# Side chains at the interface of a YbeY minibinder

The target, endoribonuclease YbeY from Paracoccaceae: MTLDITIDDTRWQQAQLDSLATQVITRTLQHFGLDPEACELSLLACNDQRITELNGEFRDKPGPTNVLSWPAEELAADLPGGVPQCPRPDFTGEIALGDIAISYDTCAREAVAAAKSMDDHVRHLILHGVLHLLGYDHMRDPDATLMETIEVEILDKMGVDNPYIENDGPQTGRNGLDKWAT

The starting design, a 69-residue minibinder: RLIRRSADGSEFEIPEGAPLAALDRALFLVWLARQQGARDARVRLYDEEGRTRVLSYEEFRAFVARRRQ

Modelled complex:
Amino acid sequence: MTLDITIDDTRWQQAQLDSLATQVITRTLQHFGLDPEACELSLLACNDQRITELNGEFRDKPGPTNVLSWPAEELAADLPGGVPQCPRPDFTGEIALGDIAISYDTCAREAVAAAKSMDDHVRHLILHGVLHLLGYDHMRDPDATLMETIEVEILDKMGVDNPYIENDGPQTGRNGLDKWAT
Amino acid sequence: RLIRRSADGSEFEIPEGAPLAALDRALFLVWLARQQGARDARVRLYDEEGRTRVLSYEEFRAFVARRRQ
């Protein structure tokens, strides 16, 4: 797997993040029958200042968010709840997935607010970002159900508690399935 | 690969007819390069005949926006 990690805030510890991201992404790709050695993606590990600039520039939204993603292909299914198309290798046999940005500050606040370890919360958000690169989203209820089911399944195999038990349905701040930004 | 970056990191090459997802991703990569010190990072668009034109970040952003309509 070619994973390019750029550390844009020194609170992200490179060895720890590299190990954590490699584990999550590898297991996610294997879940879909993709060969991790054929895949390429990047991770920008940044902060609220940087991700606020990105959120404004690329999503026309004010303020910070936890993760953003730029898929290399439009893989989403047309029908609600449909399975995205499988990414295809290029001529060299490589699969470009895209890019993910993640904010330390937002992730830390969310982990504290949810009484979760920072590492487990970051595992979930990286997984969430990779699913976006694979064409999953959560704008329509059937799409959100599919995406969350996959997230819970993969996280369970890594020993991470279901993040949706306390956050399913209407909640203060964000209602139901849209709690996580992307 | 649809998106190619020059060895010095200042230029990104992409087909003019690339899918919108690839154009959006290229826009992000150019933006990031500018933030990391390549302030004059540019985009080289090429057509099916291999003819090229060079765009600034803002010109490329406008190009992508027109494709989005």

The site on the target combines a helical stretch (R50, E53, L54, E57, F58), strand residues including E40, L44, W70, G98 and D99, and neighboring loops. The binder meets it mainly through helix 1, with further contacts from helix 2 and the N-terminus. All structures and binding effects here are computed, not measured, and may be mistaken.

Each variant is made from, and compared with, the best design so far, called the reference. Mutations are always in the binder.

## Helix 1 and the N-terminus

Problem: Binder L32 grazes target L44. What does L32T do?

Solution: The mutation is predicted to be harmful and is dropped. T32 makes no lasting target contact, perhaps because this shorter, more polar side chain cannot reach the target's leucine.

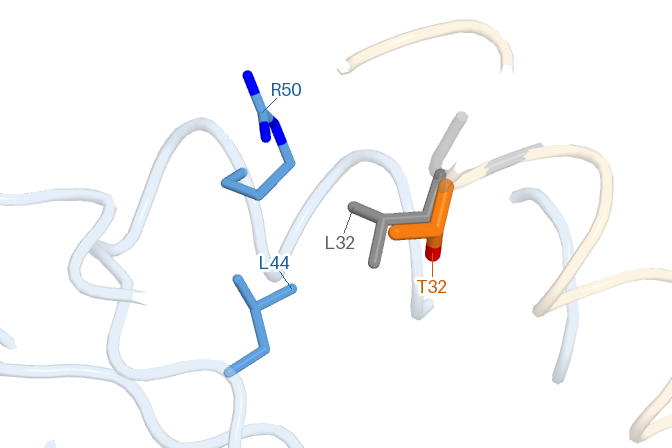
L32T near target L44 and R50, with the old side chain in gray, the new one in orange and target residues in blue. These views use one predicted model apiece and draw its polar contacts as dashes; the text follows the consensus of the predictions, so the two can differ.

Problem: Binder R1, in the N-terminal loop, forms salt bridges with target E40 and E94. How does R1Q fare?

Solution: It is predicted to be helpful and becomes the reference. Q1 gives up both bridges and rests against target A96. Exposed salt bridges may be worth little because water competes for the charges, though the contacts alone do not explain the gain.

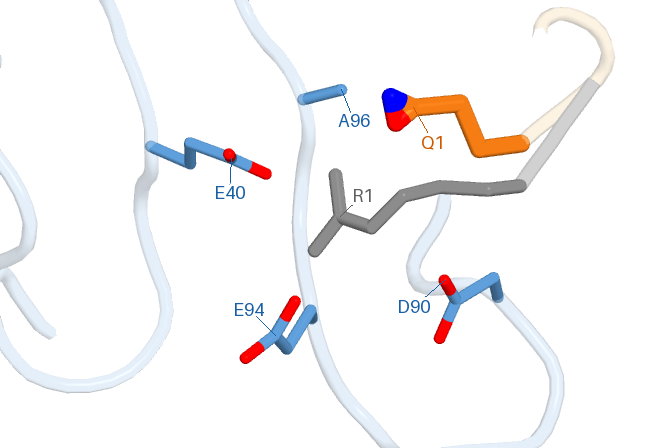
R1Q with target E40, D90, E94 and A96.

Problem: Binder Q36, in helix 1, brushes target T6. What follows from Q36N?

Solution: A harmful effect is predicted, so Q36 stays. N36 lightly touches target R50 instead, and binder W31 gains contact with target E53. Asparagine generally suits helices less well than glutamine, which may outweigh that gain.

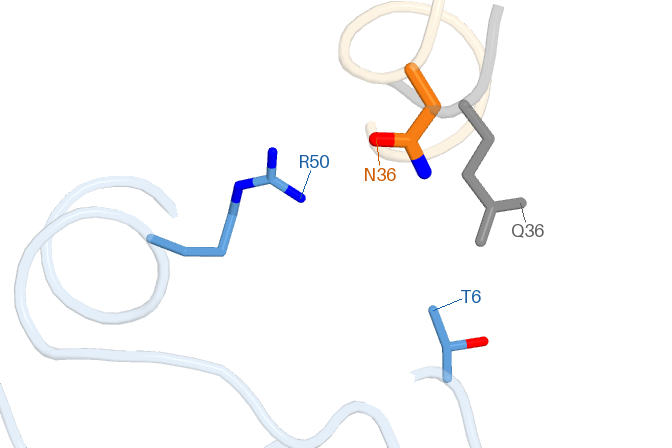
Q36N with target T6 and R50.

Problem: What if binder L32, with its light touch on target L44, undergoes L32I?

Solution: This is predicted to be harmful, and leucine is retained. I32 grazes target L44 and R50, while binder W31 picks up target E53. Isoleucine and threonine both branch next to the backbone, so their shared problem may be shape or helix stability more than polarity.

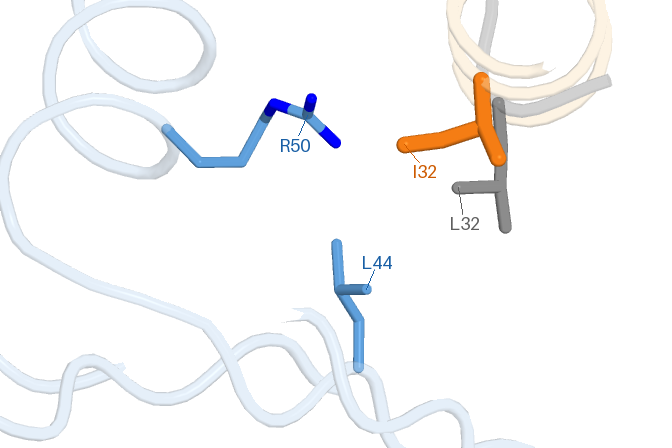
L32I with target L44 and R50.

Problem: Binder F28, in helix 1, nestles among target L54, F58, W70 and D99. What comes of adding a hydroxyl through F28Y?

Solution: The addition is predicted to be helpful and is carried forward. Y28 has the same partners. It plausibly preserves the aromatic packing while offering a more polar edge to target D99.

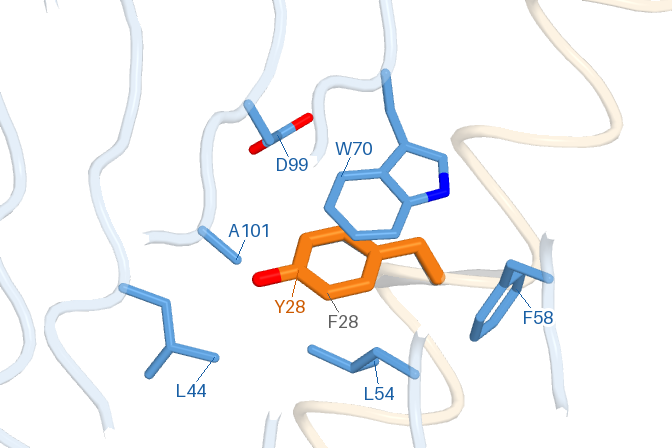
F28Y with target L44, L54, F58, W70, D99 and A101.

## Across the two helices

Problem: Binder L20, in helix 1, skims target E74, while binder R61, in helix 2, lies against target E57 and forms a salt bridge with it. What do L20H and R61K do together?

Solution: The pair is predicted to be harmless but no improvement, and neither is kept. Both new residues repeat the old contacts. Elsewhere, binder A21 and R25 gain packing against target E73 and D99, respectively, while binder D24 loses a salt bridge to target R59. These shifts may offset each other.

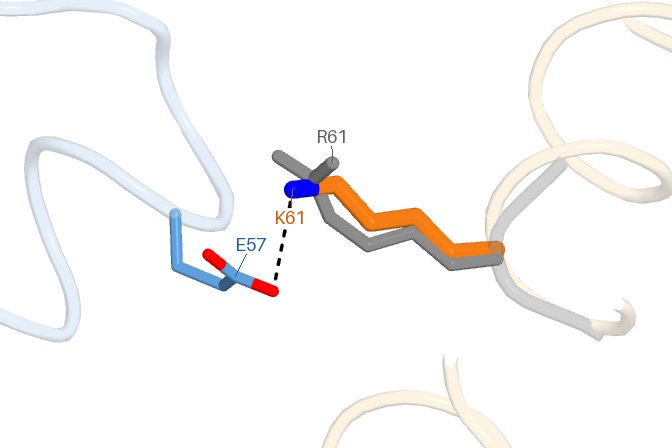
R61K with target E57.

Problem: Binder R25, in helix 1, lies against target W70, A72 and G98 and pairs its charge with target D99. Binder Y28 contacts target L54, F58, W70 and D99. How does R25M with Y28F fare?

Solution: The combination is predicted to be very harmful and is discarded. The binder can no longer be placed reliably on the target. Since earlier designs dock with F28, losing the arginine is the likelier main cause, but this variant does not separate the two mutations.

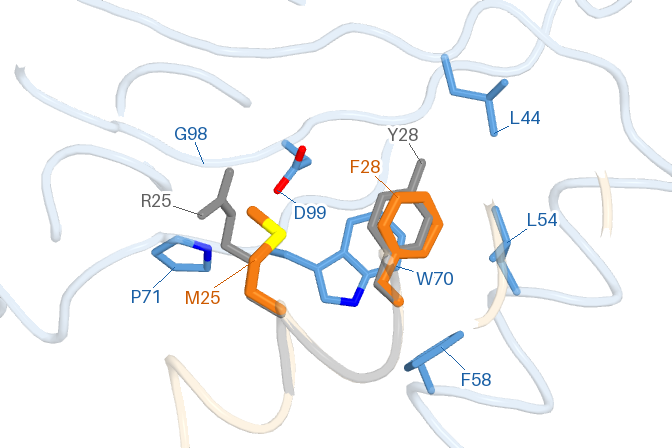
R25M and Y28F overlaid on the reference pose, with target residues including L54, F58, W70 and D99.

Problem: Binder R61 offers target E57 both packing and an opposite charge. What is the effect of R61A?

Solution: It is predicted to be harmless, and the reference stands. A61 loses the salt bridge and scarcely reaches the glutamate, suggesting that this bridge contributes little.

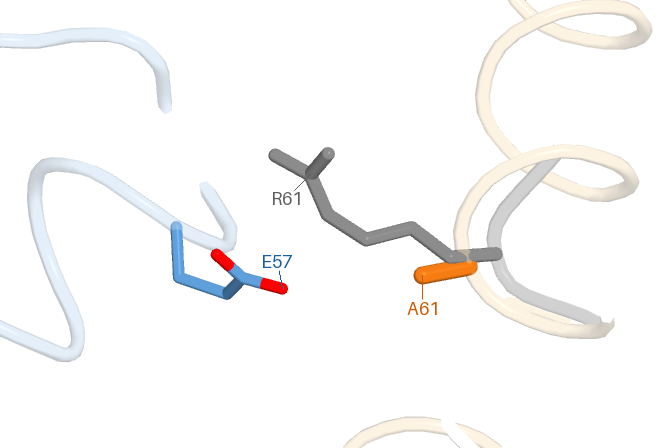
R61A with target E57.

Problem: Binder Q35, in helix 1, has a faint contact with target R50, and binder R61 leans on and pairs with target E57. What happens with Q35A plus R61K?

Solution: Together they are predicted to be helpful, and both enter the reference. A35 still grazes target R50, and K61 keeps the salt bridge without the packing. Binder A21, R25 and W31 gain packing against target E73, D99 and E53, respectively, while binder D24 loses its bridge to target R59. Alanine may steady helix 1, although this variant alone cannot assign the credit.

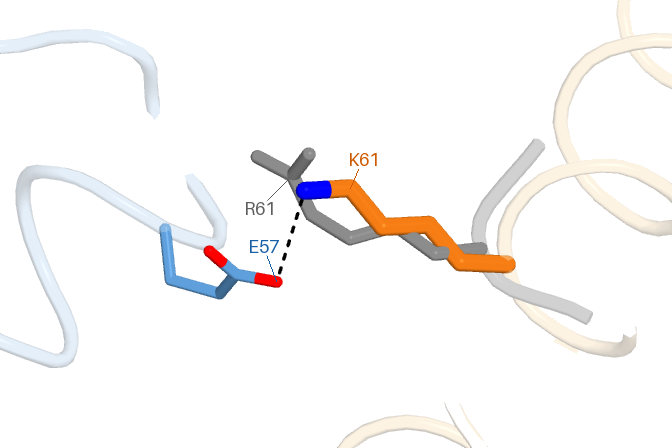
R61K beside target E57.

## The middle of helix 1

Problem: Binder R25 now rests against target W70, A72, G98 and D99, with a salt bridge to the last. What does R25E do?

Solution: Reversing the charge is predicted to be severely harmful, so R25 stays. The binder adopts a different pose, in which E25 pairs with target R50. Lost arginine contacts and repulsion from target D99 probably disfavor the original arrangement.

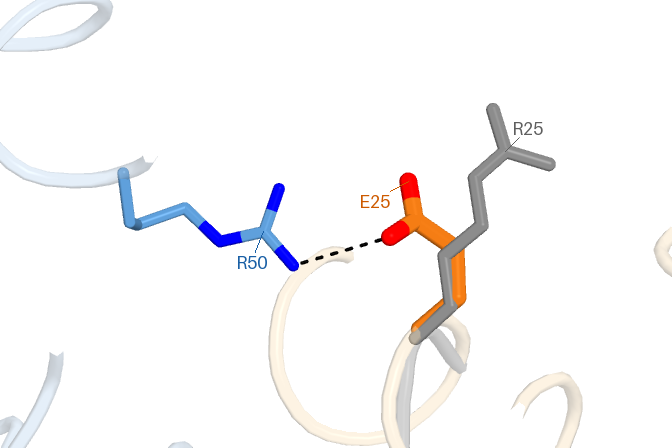
R25E with target R50, the reference binder overlaid on the variant's pose.

Problem: Binder L29 only just reaches target D99. How does L29K compare?

Solution: The mutation is predicted to be harmless, without enough benefit to be kept. K29 forms a salt bridge with target D99. Binder R25 gains a bridge to target E40 and a hydrogen bond to the backbone of target G98. Binder Y57 gains packing against target E57, while binder A21 loses it with target E74. The cost of taking charges out of water may cancel the gains.

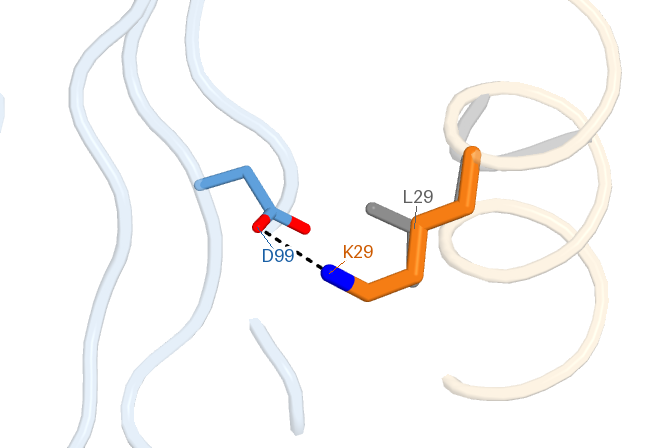
L29K with target D99.

Problem: Binder L27 sits against target F58. What results from L27D?

Solution: It is predicted to be harmless, leaving the reference unchanged. D27 still meets target F58, though binder Y57 loses its hydrogen bond to target E57. Position 27 may be exposed enough to keep a charge hydrated.

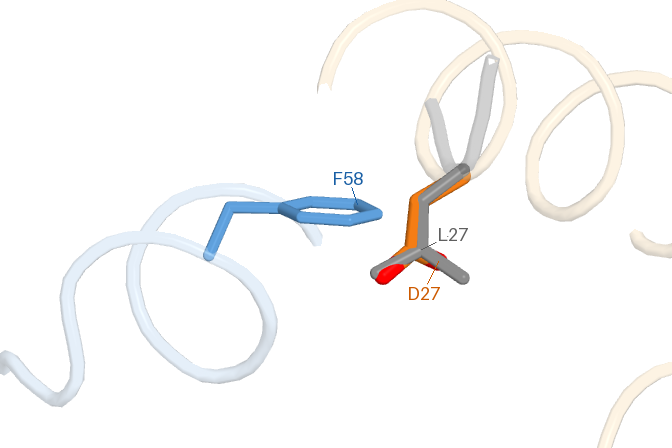
L27D with target F58.

## The N-terminal loop and helix 2

Problem: Binder R4, in a loop, has no persistent contact with the target. What does R4F do?

Solution: This swap is predicted to be harmless and is not adopted. F4 finds no steady partner either, which probably explains the indifference.

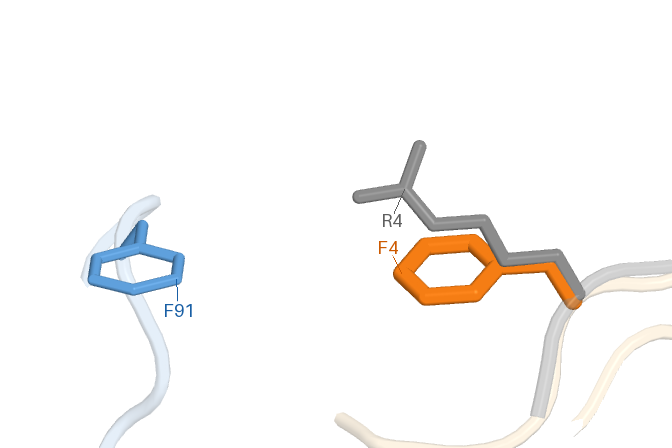
R4F with target F91.

Problem: Binder K61 forms a salt bridge with target E57. What follows from K61R?

Solution: Restoring arginine is predicted to be harmless, and the reference keeps K61. R61 makes the same bridge. Because this variant retains A35 and fares about as well, the earlier gain from the pair likely comes from Q35A.

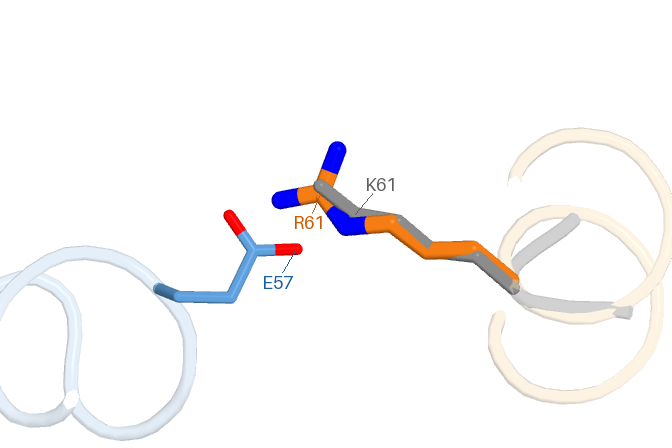
K61R with target E57.

Problem: Binder Y57, in helix 2, hydrogen-bonds to target E57. How does Y57F fare?

Solution: Removing the hydroxyl is predicted to be harmful, so tyrosine remains. F57 merely brushes the glutamate. The lost bond is a plausible cause, but L27D also loses it without a penalty, so it may not be the whole explanation.

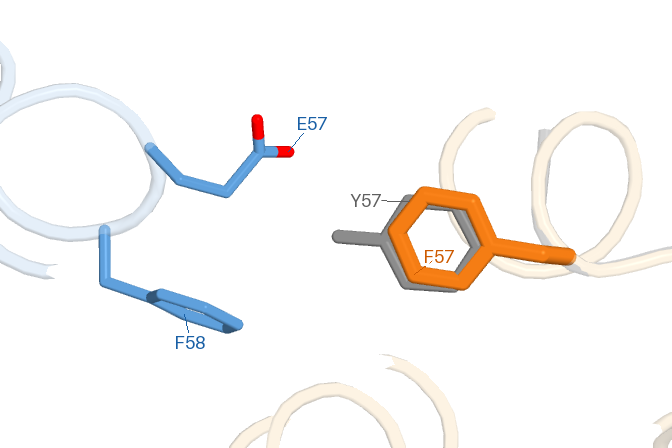
Y57F with target E57 and F58.

## Helix 1 against the target's strands

Problem: Binder R25 contacts target W70, A72, G98 and D99, pairing with the aspartate's charge. What is the effect of R25D?

Solution: It is predicted to be highly harmful and is rejected. No dependable pose emerges. Aspartate, like methionine and glutamate, lacks arginine's positive charge and reach, which this patch appears to need.

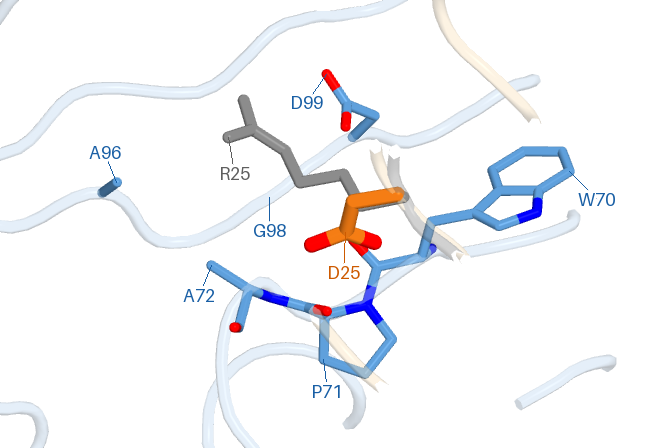
R25D overlaid on the reference pose, with target W70, P71, A72, A96, G98 and D99.

## The whole interface

The best design carries R1Q, F28Y, Q35A and R61K: QLIRRSADGSEFEIPEGAPLAALDRALYLVWLARAQGARDARVRLYDEEGRTRVLSYEEFKAFVARRRQ

It is predicted to be far better than the starting design, and its interface is modelled with confidence.

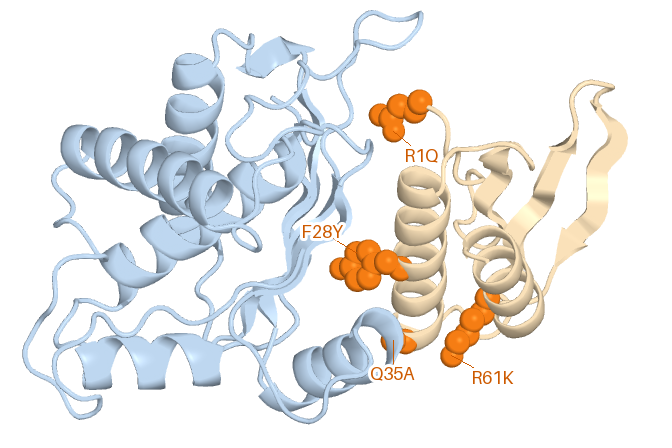
The final complex, with the target in pale blue, the binder in pale orange and side chains that differ from the start as orange spheres.

The predictions favor an interface built on binder helix 1. Position 25 calls for arginine, lying against target W70 and pairing with target D99. Position 28 prefers tyrosine to phenylalanine among target L54, F58 and W70, and position 32 prefers leucine beside target L44. Binder W31 spans the target's helix and binder A21 meets target E73 and E74, although neither is tested by mutation.

Around this core, the predictions favor glutamine at binder positions 1 and 36, tyrosine at 57 and probably alanine at 35. Positions 4, 20, 27, 29 and 61 tolerate the replacements tried, and extra salt bridges do not guarantee a gain. The changes to avoid are threonine or isoleucine at 32, asparagine at 36, loss of the hydroxyl at 57 and, above all, an acidic residue in place of arginine at 25.